Reading a nanobody interface with a DUF3427 domain

The target was a DUF3427 domain-containing protein from Arthrobacter, possibly a single domain of it, and the binder was a 117-residue nanobody.

Target sequence: MCAETATDAFFVTLEKDEKERAASIMYKDYAMSPEVFHWESQNATSPESVTGQRYINHKSLGSKVLLFTRRRQRDENGMTMPYTCLGQLDYVSHSGSKPVGIVWKLHRAMPADVYVEASAVAQ

Starting binder: QVQLVESGGGLVQSGDSLRLSCTASGRTGGILRMGWYRQAPGKRRELVADILGNGRTTYADSVKGRFTISRDNTKDTVYLQMNSLKPEDTAVYYCNALDSRDIKDYWGKGTQVTVSS

Computed backbone of the complex, before any changes:
């Protein structure tokens, strides 16, 4: 296993679909500030799991974490929307388990239009 | 710097309720997450509950259904309603807040909750 090339990539679709909005399900993946993003792990991940420890300790392990976002899954023509790379994340803190919620700091602040969309989903 | 002041702790009987509150001061706005942790003698500090600015909550399994966290963002205040208290809930309860400006967690001094059987 090569630690220099270890990278985790998170792909996030920001907007809830109609069913989720109707159920008033709170957004789990959203921008908390232009530099801070909240993200939830897969349901099986705990802080103590191999995967959870990889996220929490990524800096000491020499691995990188990248964030990719898109506004929604499909455009107005029904075509799958592409993701935008927002760059590298650094672990800040976590809470909970299965899934674990992680607060990430972006190396570079989100562009203003992306931030507006990523924070608006948290209303 | 953010300062956190807890209130509401005390000595109660098993089955009783308590309500903790905590207010953040020193900075206005920009508190990303507020929450409650607890530490019993000889044990590690553990999350009890937290709440994000958008209202999303996380609870420890041991308190689900008994405790409710809530937050007043206009006053930067977090509350913990603790119902059906058990002796195992006995601990010092600490308020926690994550500040957006320096991206640091701040902690209160703690308030003792003691539940007698």
């Amino acid at each position: 296993m090569c630690a220099e090339t270890a990278t985790d990539a998170f792909f996030v679709t920001l907007e809830k679909d109609e069913k989720e909005r109707a159920a008033s399900i709170m957004y789990k993946d959203y921008a908390m500030s232009p530099e801070v993003f909240h993200w939830e792990s897969q349901n099986a991940t705990s802080p103590e799991s191999v995967t959870g420890q990889r996220y929490i300790n990524h800096k000491s392990l020499g691995s990188k974490v990248l964030l990719f976002t898109r506004r929604r899954q499909r455009d107005e023509n029904g075509m799958t929307m592409p993701y935008t790379c927002l760059g590298q994340l650094d672990y800040v803190s976590h809470s909970g388990s299965k899934p674990v919620g992680i607060v990430w700091k972006l190396h570079r602040a989100m562009p203003a239009d992306v931030y507006v969309e990523a924070s608006a989903v948290a209303q | 710097q953010v300062q956190l002041v807890e209130s509401g702790g005390g000595l109660v009987q098993s089955g009783d309720s308590l309500r903790l509150s905590c207010t953040a001061s020193g900075r206005t706005g920009g508190i990303l997450r507020m929450g409650w942790y607890r530490q019993a003698p000889g044990k590690r500090r553990e999350l009890v509950a937290d709440i994000l600015g958008n209202g999303r909550t996380t609870y420890a399994d041991s308190v689900k259904g008994r405790f409710t966290i809530s937050r007043d963002n206009t006053k930067d205040t977090v509350y913990l309603q603790m119902n059906s208290l058990k002796p195992e809930d006995t601990a010092v309860y600490y308020c926690n807040a994550l500040d957006s400006r320096d991206i640091k967690d701040y902690w209160g001094k703690g308030t003792q909750v003691t539940v007698s059987s």

The site lay across several target strands, bearing Y30, M32, V36, H38, V92, S93, S95, V103 and K105, and a neighbouring loop around K28. Numbering runs sequentially along each chain, without an antibody scheme. Every structure and binding outcome here was computed, and none was measured. Each trial was made from, and compared with, the best design so far.

1. With L52Y, binding was predicted to be poorer. In CDR2, the binder's L52 had packed against target Y30 and H38. The tyrosine variant had no reliable pose, suggesting that a larger, more polar side chain fitted badly beside these rings. Leucine stayed.

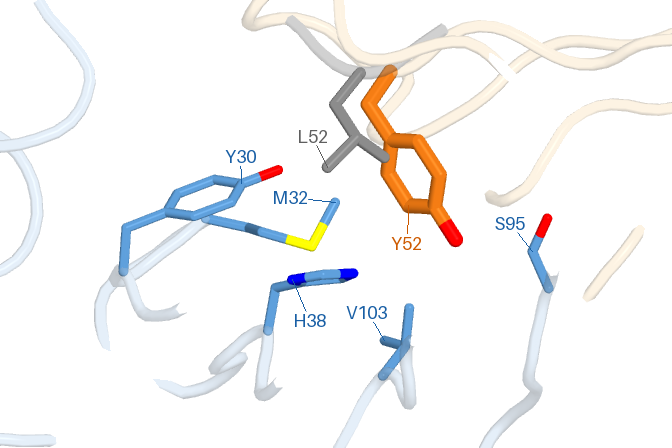
L52Y near target Y30, M32 and H38, with the old side chain in gray, the new one in orange and target residues in blue. Each close-up shows one of several predicted models, with close polar atoms joined by dashes; a bond that most other predictions lack is treated as absent in the text.

2. The change L98D brought a large decline in predicted binding. The binder's L98, in CDR3, had rested on target V103, and with aspartate the complex could not be modelled confidently. A charge against a valine would probably be costly to bury. The change was dropped.

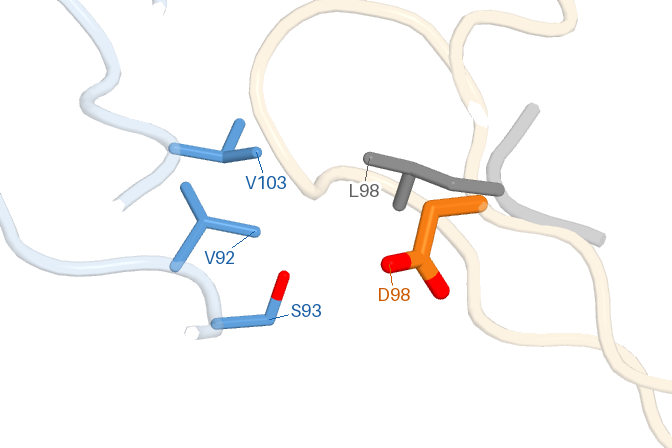
L98D laid onto the earlier pose, with target V92, S93 and V103.

3. R101I registered as a possible gain in predicted affinity. Neither arginine nor isoleucine at this CDR3 position touched the target consistently, so the contacts did not explain the result. I101 was carried forward.

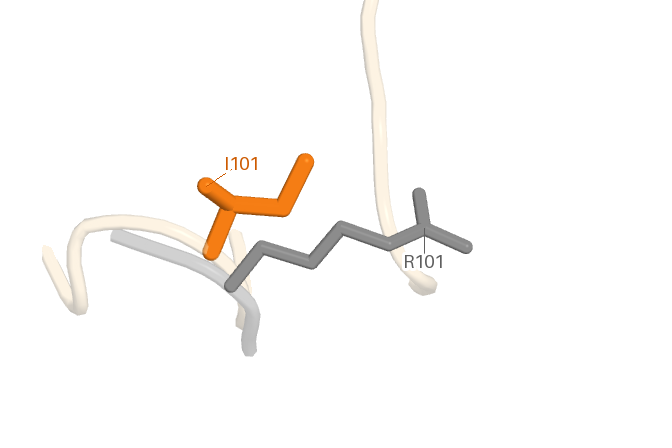
R101I, with no target residue close enough to be drawn.

4. In the L98A variant, the modelled interaction was greatly weakened. The leucine's contact with target V103 gave way to an uncertain pose. Alanine added no charge, so the position appeared to need enough nonpolar bulk as well. Leucine was retained.

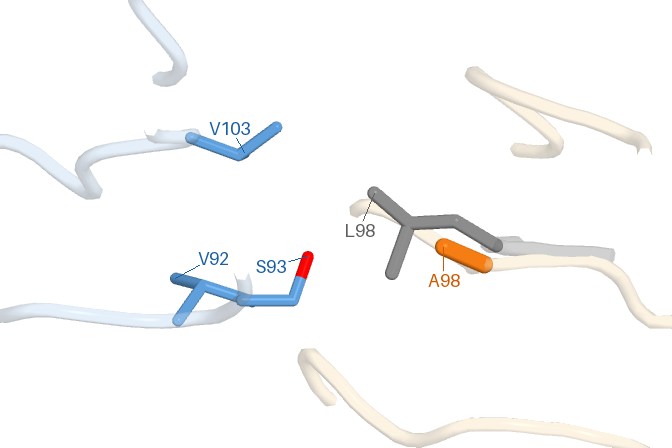
L98A laid onto the earlier pose, with target V92, S93 and V103.

5. N54D came out far behind the best design so far in the predictions. The binder's N54, in CDR2, had hydrogen-bonded to the backbone of target Y27 and packed on Y30; the variant found no dependable pose. Aspartate has nearly the same shape but is charged and cannot donate a side-chain hydrogen bond, and either difference might have mattered. It was discarded.

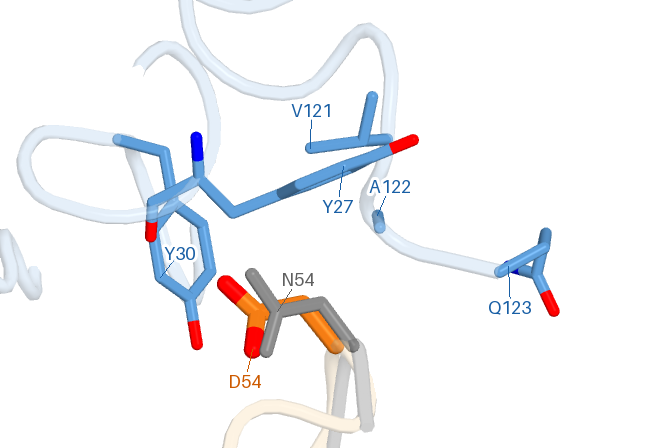
N54D laid onto the earlier pose, with target Y27, Y30 and A122.

6. With L98W, binding was predicted to be much poorer. No trustworthy pose replaced the leucine's packing on target V103. Since charged, smaller and larger residues had all fared badly, this spot probably called for a hydrophobic group of about leucine's size. L98 remained.

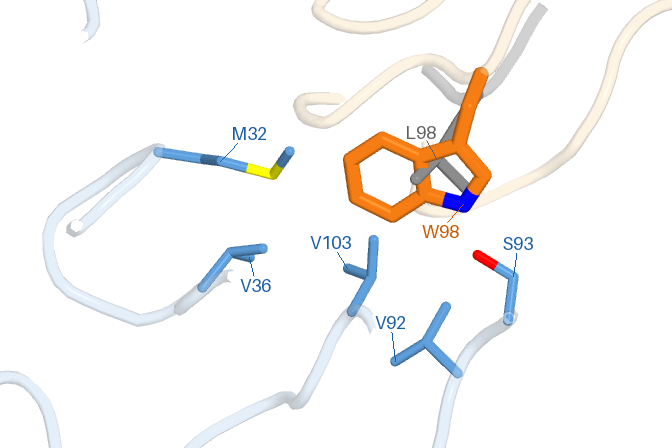
L98W with target V36, V92, S93 and V103.

7. For L32I, the computed outcome was a steep decline. In CDR1, the binder's L32 had packed against target M32 and V36, whereas the isoleucine variant could not be placed with confidence. Isoleucine is equally large but branches nearer the backbone, so shape may have mattered to the packing or to the loop itself. The change was not kept.

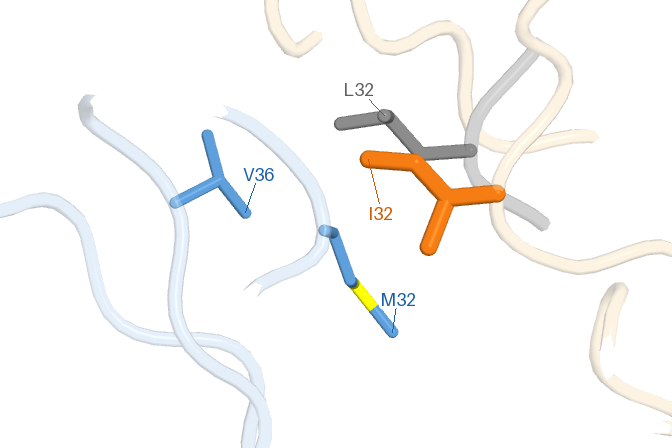
L32I with target M32 and V36.

8. The pair G53S/R56W signalled a possible gain in predicted affinity. The binder's G53 had only grazed target Y30, while serine made two hydrogen bonds to it, one involving backbone. R56 had packed on target K28 and formed a salt bridge with E40; tryptophan gave up that bridge, packed on K28, Y30 and Q123, and hydrogen-bonded to Q123.

Elsewhere, binder T57 gained a backbone hydrogen bond to target K28, binder R33 packed on S95, and binder R44 formed a salt bridge with E48, while binder N54 lost its bond to Y27. A small hydroxyl and a broad ring plausibly suited the surface around Y30, but neither could be credited alone. Both were carried forward.

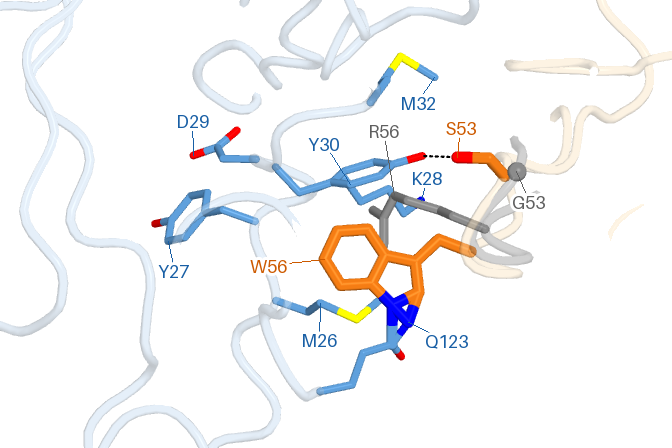
G53S/R56W with target K28, Y30 and Q123.

9. In the W56R/D105P variant, the predicted interaction was much weaker. The restored arginine regained target E40 and contacted M26 and K28, but lacked tryptophan's contacts with Y30 and Q123. In CDR3, D105 had lightly touched target S93, and proline made no lasting contact. Binder S53 also lost its backbone bond to Y30, although a few contacts appeared elsewhere. Losing the ring or constraining CDR3 could each have been responsible. Both changes were dropped.

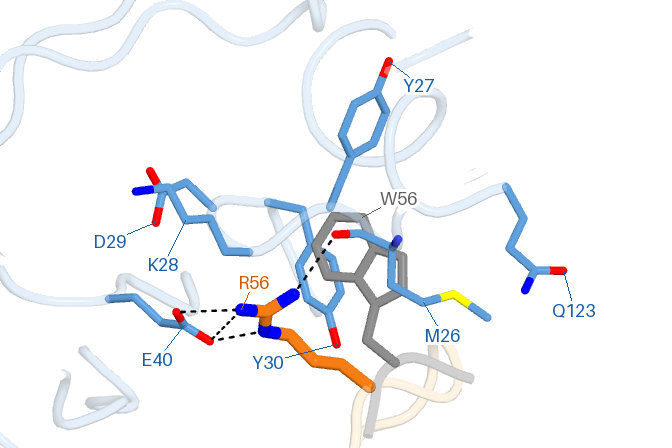
W56R with target M26, K28, Y30 and E40.

10. I103L was predicted to come out ahead of the best design so far. The binder's I103, in CDR3, had packed on target V36, V92 and K105, and leucine kept only the last two. However, binder L98 now reached target S93 and binder W56 reached A122. Moving the branch point may have let the whole interface settle better. L103 was carried forward.

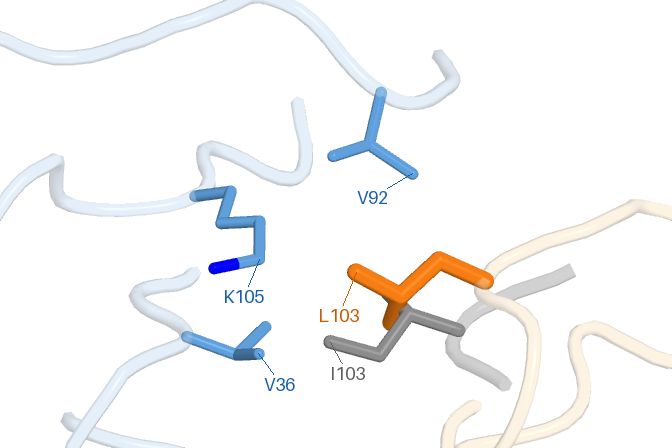
I103L with target V36, V92 and K105.

11. With D105Q, binding was expected to be far poorer. By this stage the binder's D105 hydrogen-bonded to target S93, which glutamine merely brushed. Binder N54 gained a bond to Y30, but binder Y37 lost its bond to S95, S53 its backbone bond to Y30, and L98 its packing on S93. The short carboxylate was probably the better partner for the serine hydroxyl, and it stayed.

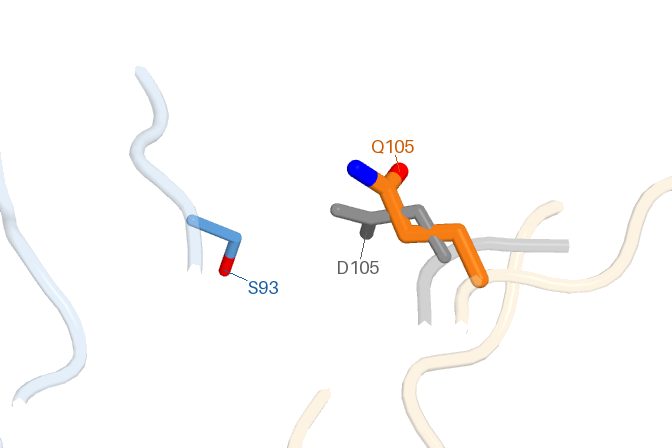
D105Q with target S93.

12. The double change L52F/N54Y produced a large computed decline. Binder L52 had packed on target K28, Y30 and H38, and binder N54 on Y30 and A122. With two rings in their place, no convincing pose emerged. Crowding around Y30 was a plausible cause, though the blame could not be divided. Neither change was kept.

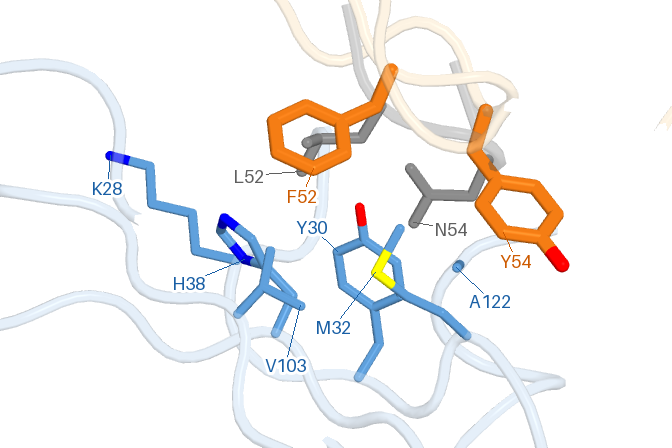
L52F/N54Y with target K28, Y30, H38 and A122.

13. N54T registered as a possible loss of predicted affinity. The binder's threonine still packed on target Y30 but no longer reached A122. Binder S53 lost both hydrogen bonds to Y30, and binder W56 lost V121 while gaining M26. Asparagine's neutral, unbranched attachment to the backbone may have helped CDR2 sit against Y30, and it was retained.

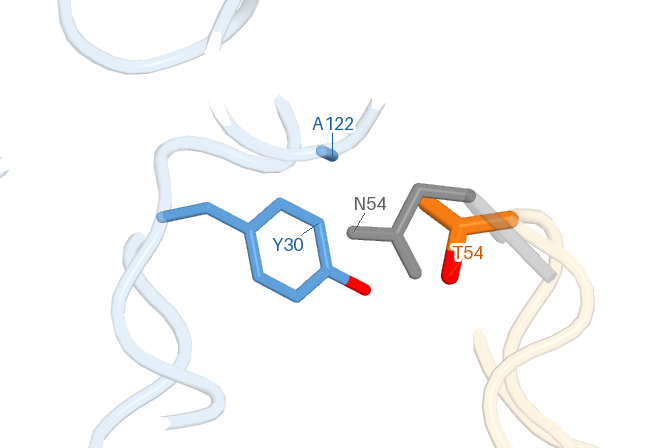
N54T with target Y30 and A122.

14. In the D50Q/S53V variant, the modelled interaction was weakened. The binder's Q50 kept the hydrogen bond that D50 had made to target S95, while V53 replaced serine's two bonds to Y30 with packing alone. Binder N54 gained a bond to Y30, but binder Y37 and T57 lost theirs to S95 and K28. The missing hydroxyl may have contributed, although it was not tested separately. The pair was discarded.

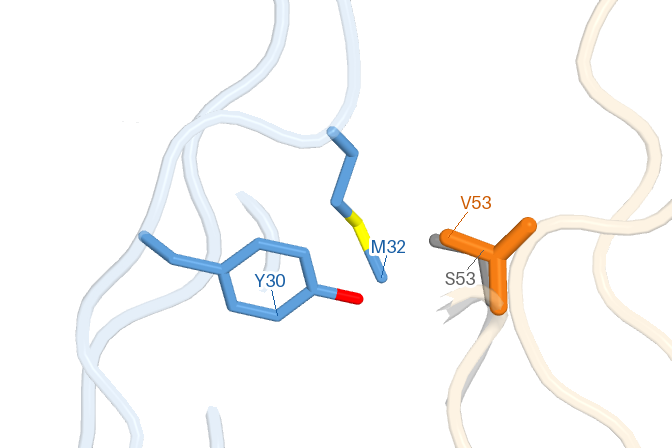
S53V with target Y30 and M32.

15. L52Y/T57I fell far behind the best design so far in predicted binding. The binder's Y52 packed on target M32 and H38 and hydrogen-bonded to H38, but lacked leucine's contacts with K28 and Y30. I57 preserved threonine's backbone bond to K28. Binder S53 lost both bonds to Y30, and binder W56 lost V121. As in trial 1, tyrosine seemed a poor fit, though T57I may have added to the loss. Both were dropped.

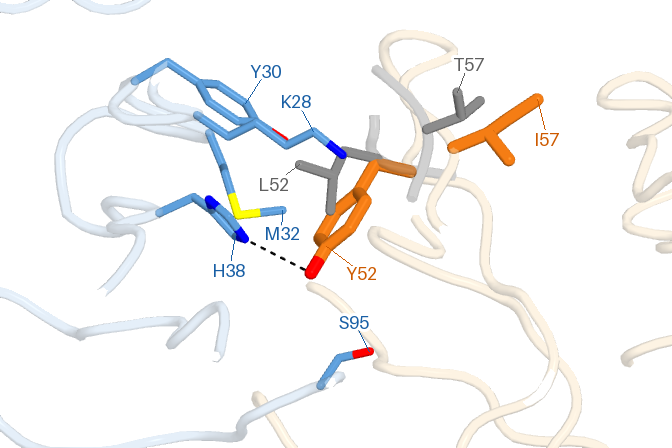
L52Y/T57I with target K28, Y30, M32 and H38.

16. With L103P, binding was predicted to be much poorer. Binder L103 had packed on target V92 and K105; the nanobody now adopted a different pose, with proline against target F11 and Y83. Proline restricts the backbone and has little reach, which may have undone the CDR3 arrangement. Leucine stayed.

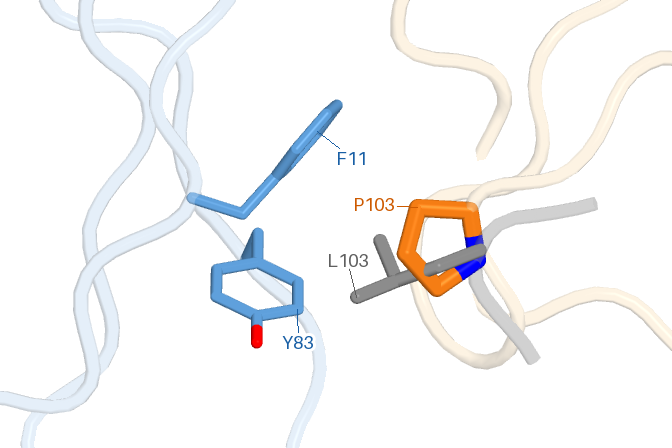
L103P with target F11 and Y83, the old binder laid onto the new pose.

The best design overall came from trial 10 and carried G53S/R56W/R101I/I103L. Its predicted binding was far better than that of the starting nanobody, and its interface was modelled with confidence.

Final binder: QVQLVESGGGLVQSGDSLRLSCTASGRTGGILRMGWYRQAPGKRRELVADILSNGWTTYADSVKGRFTISRDNTKDTVYLQMNSLKPEDTAVYYCNALDSIDLKDYWGKGTQVTVSS

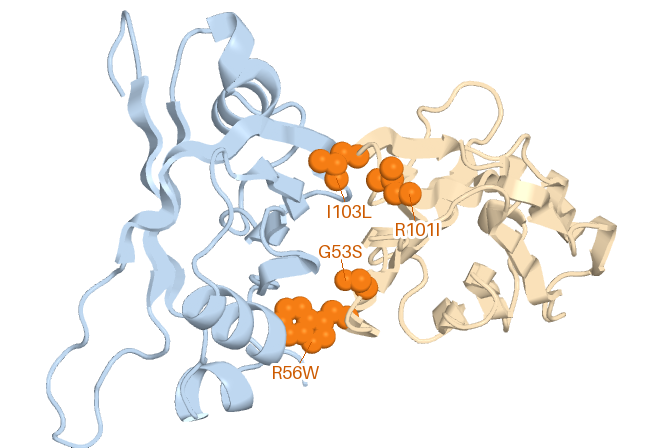
The final complex, with the target in pale blue, the binder in pale orange and side chains that differ from the start as orange spheres.

The predictions favored leucine at four binder positions: 32 against target M32, 52 against K28, Y30 and H38, 98 against S93 and V103, and 103 against V92 and K105. Around target Y30, they favored the binder's small hydrogen-bonding S53 together with aromatic W56, and the neutral amide of N54 between them. Target S93 and S95 were met by polar binder residues, with R33 and D105 bonding to the first and Y37 and D50 to the second. Isoleucine was preferred to arginine at binder position 101, for no evident reason at the interface.

The predictions disfavored aromatic rings at binder position 52, charged, tiny or bulky residues at 98, isoleucine at 32, aspartate or threonine at 54, glutamine at 105 and proline at 103. On this target they rewarded closely matched side-chain shapes, and losing the hydrogen bonds between binder S53 and target Y30 repeatedly accompanied weaker modelled binding.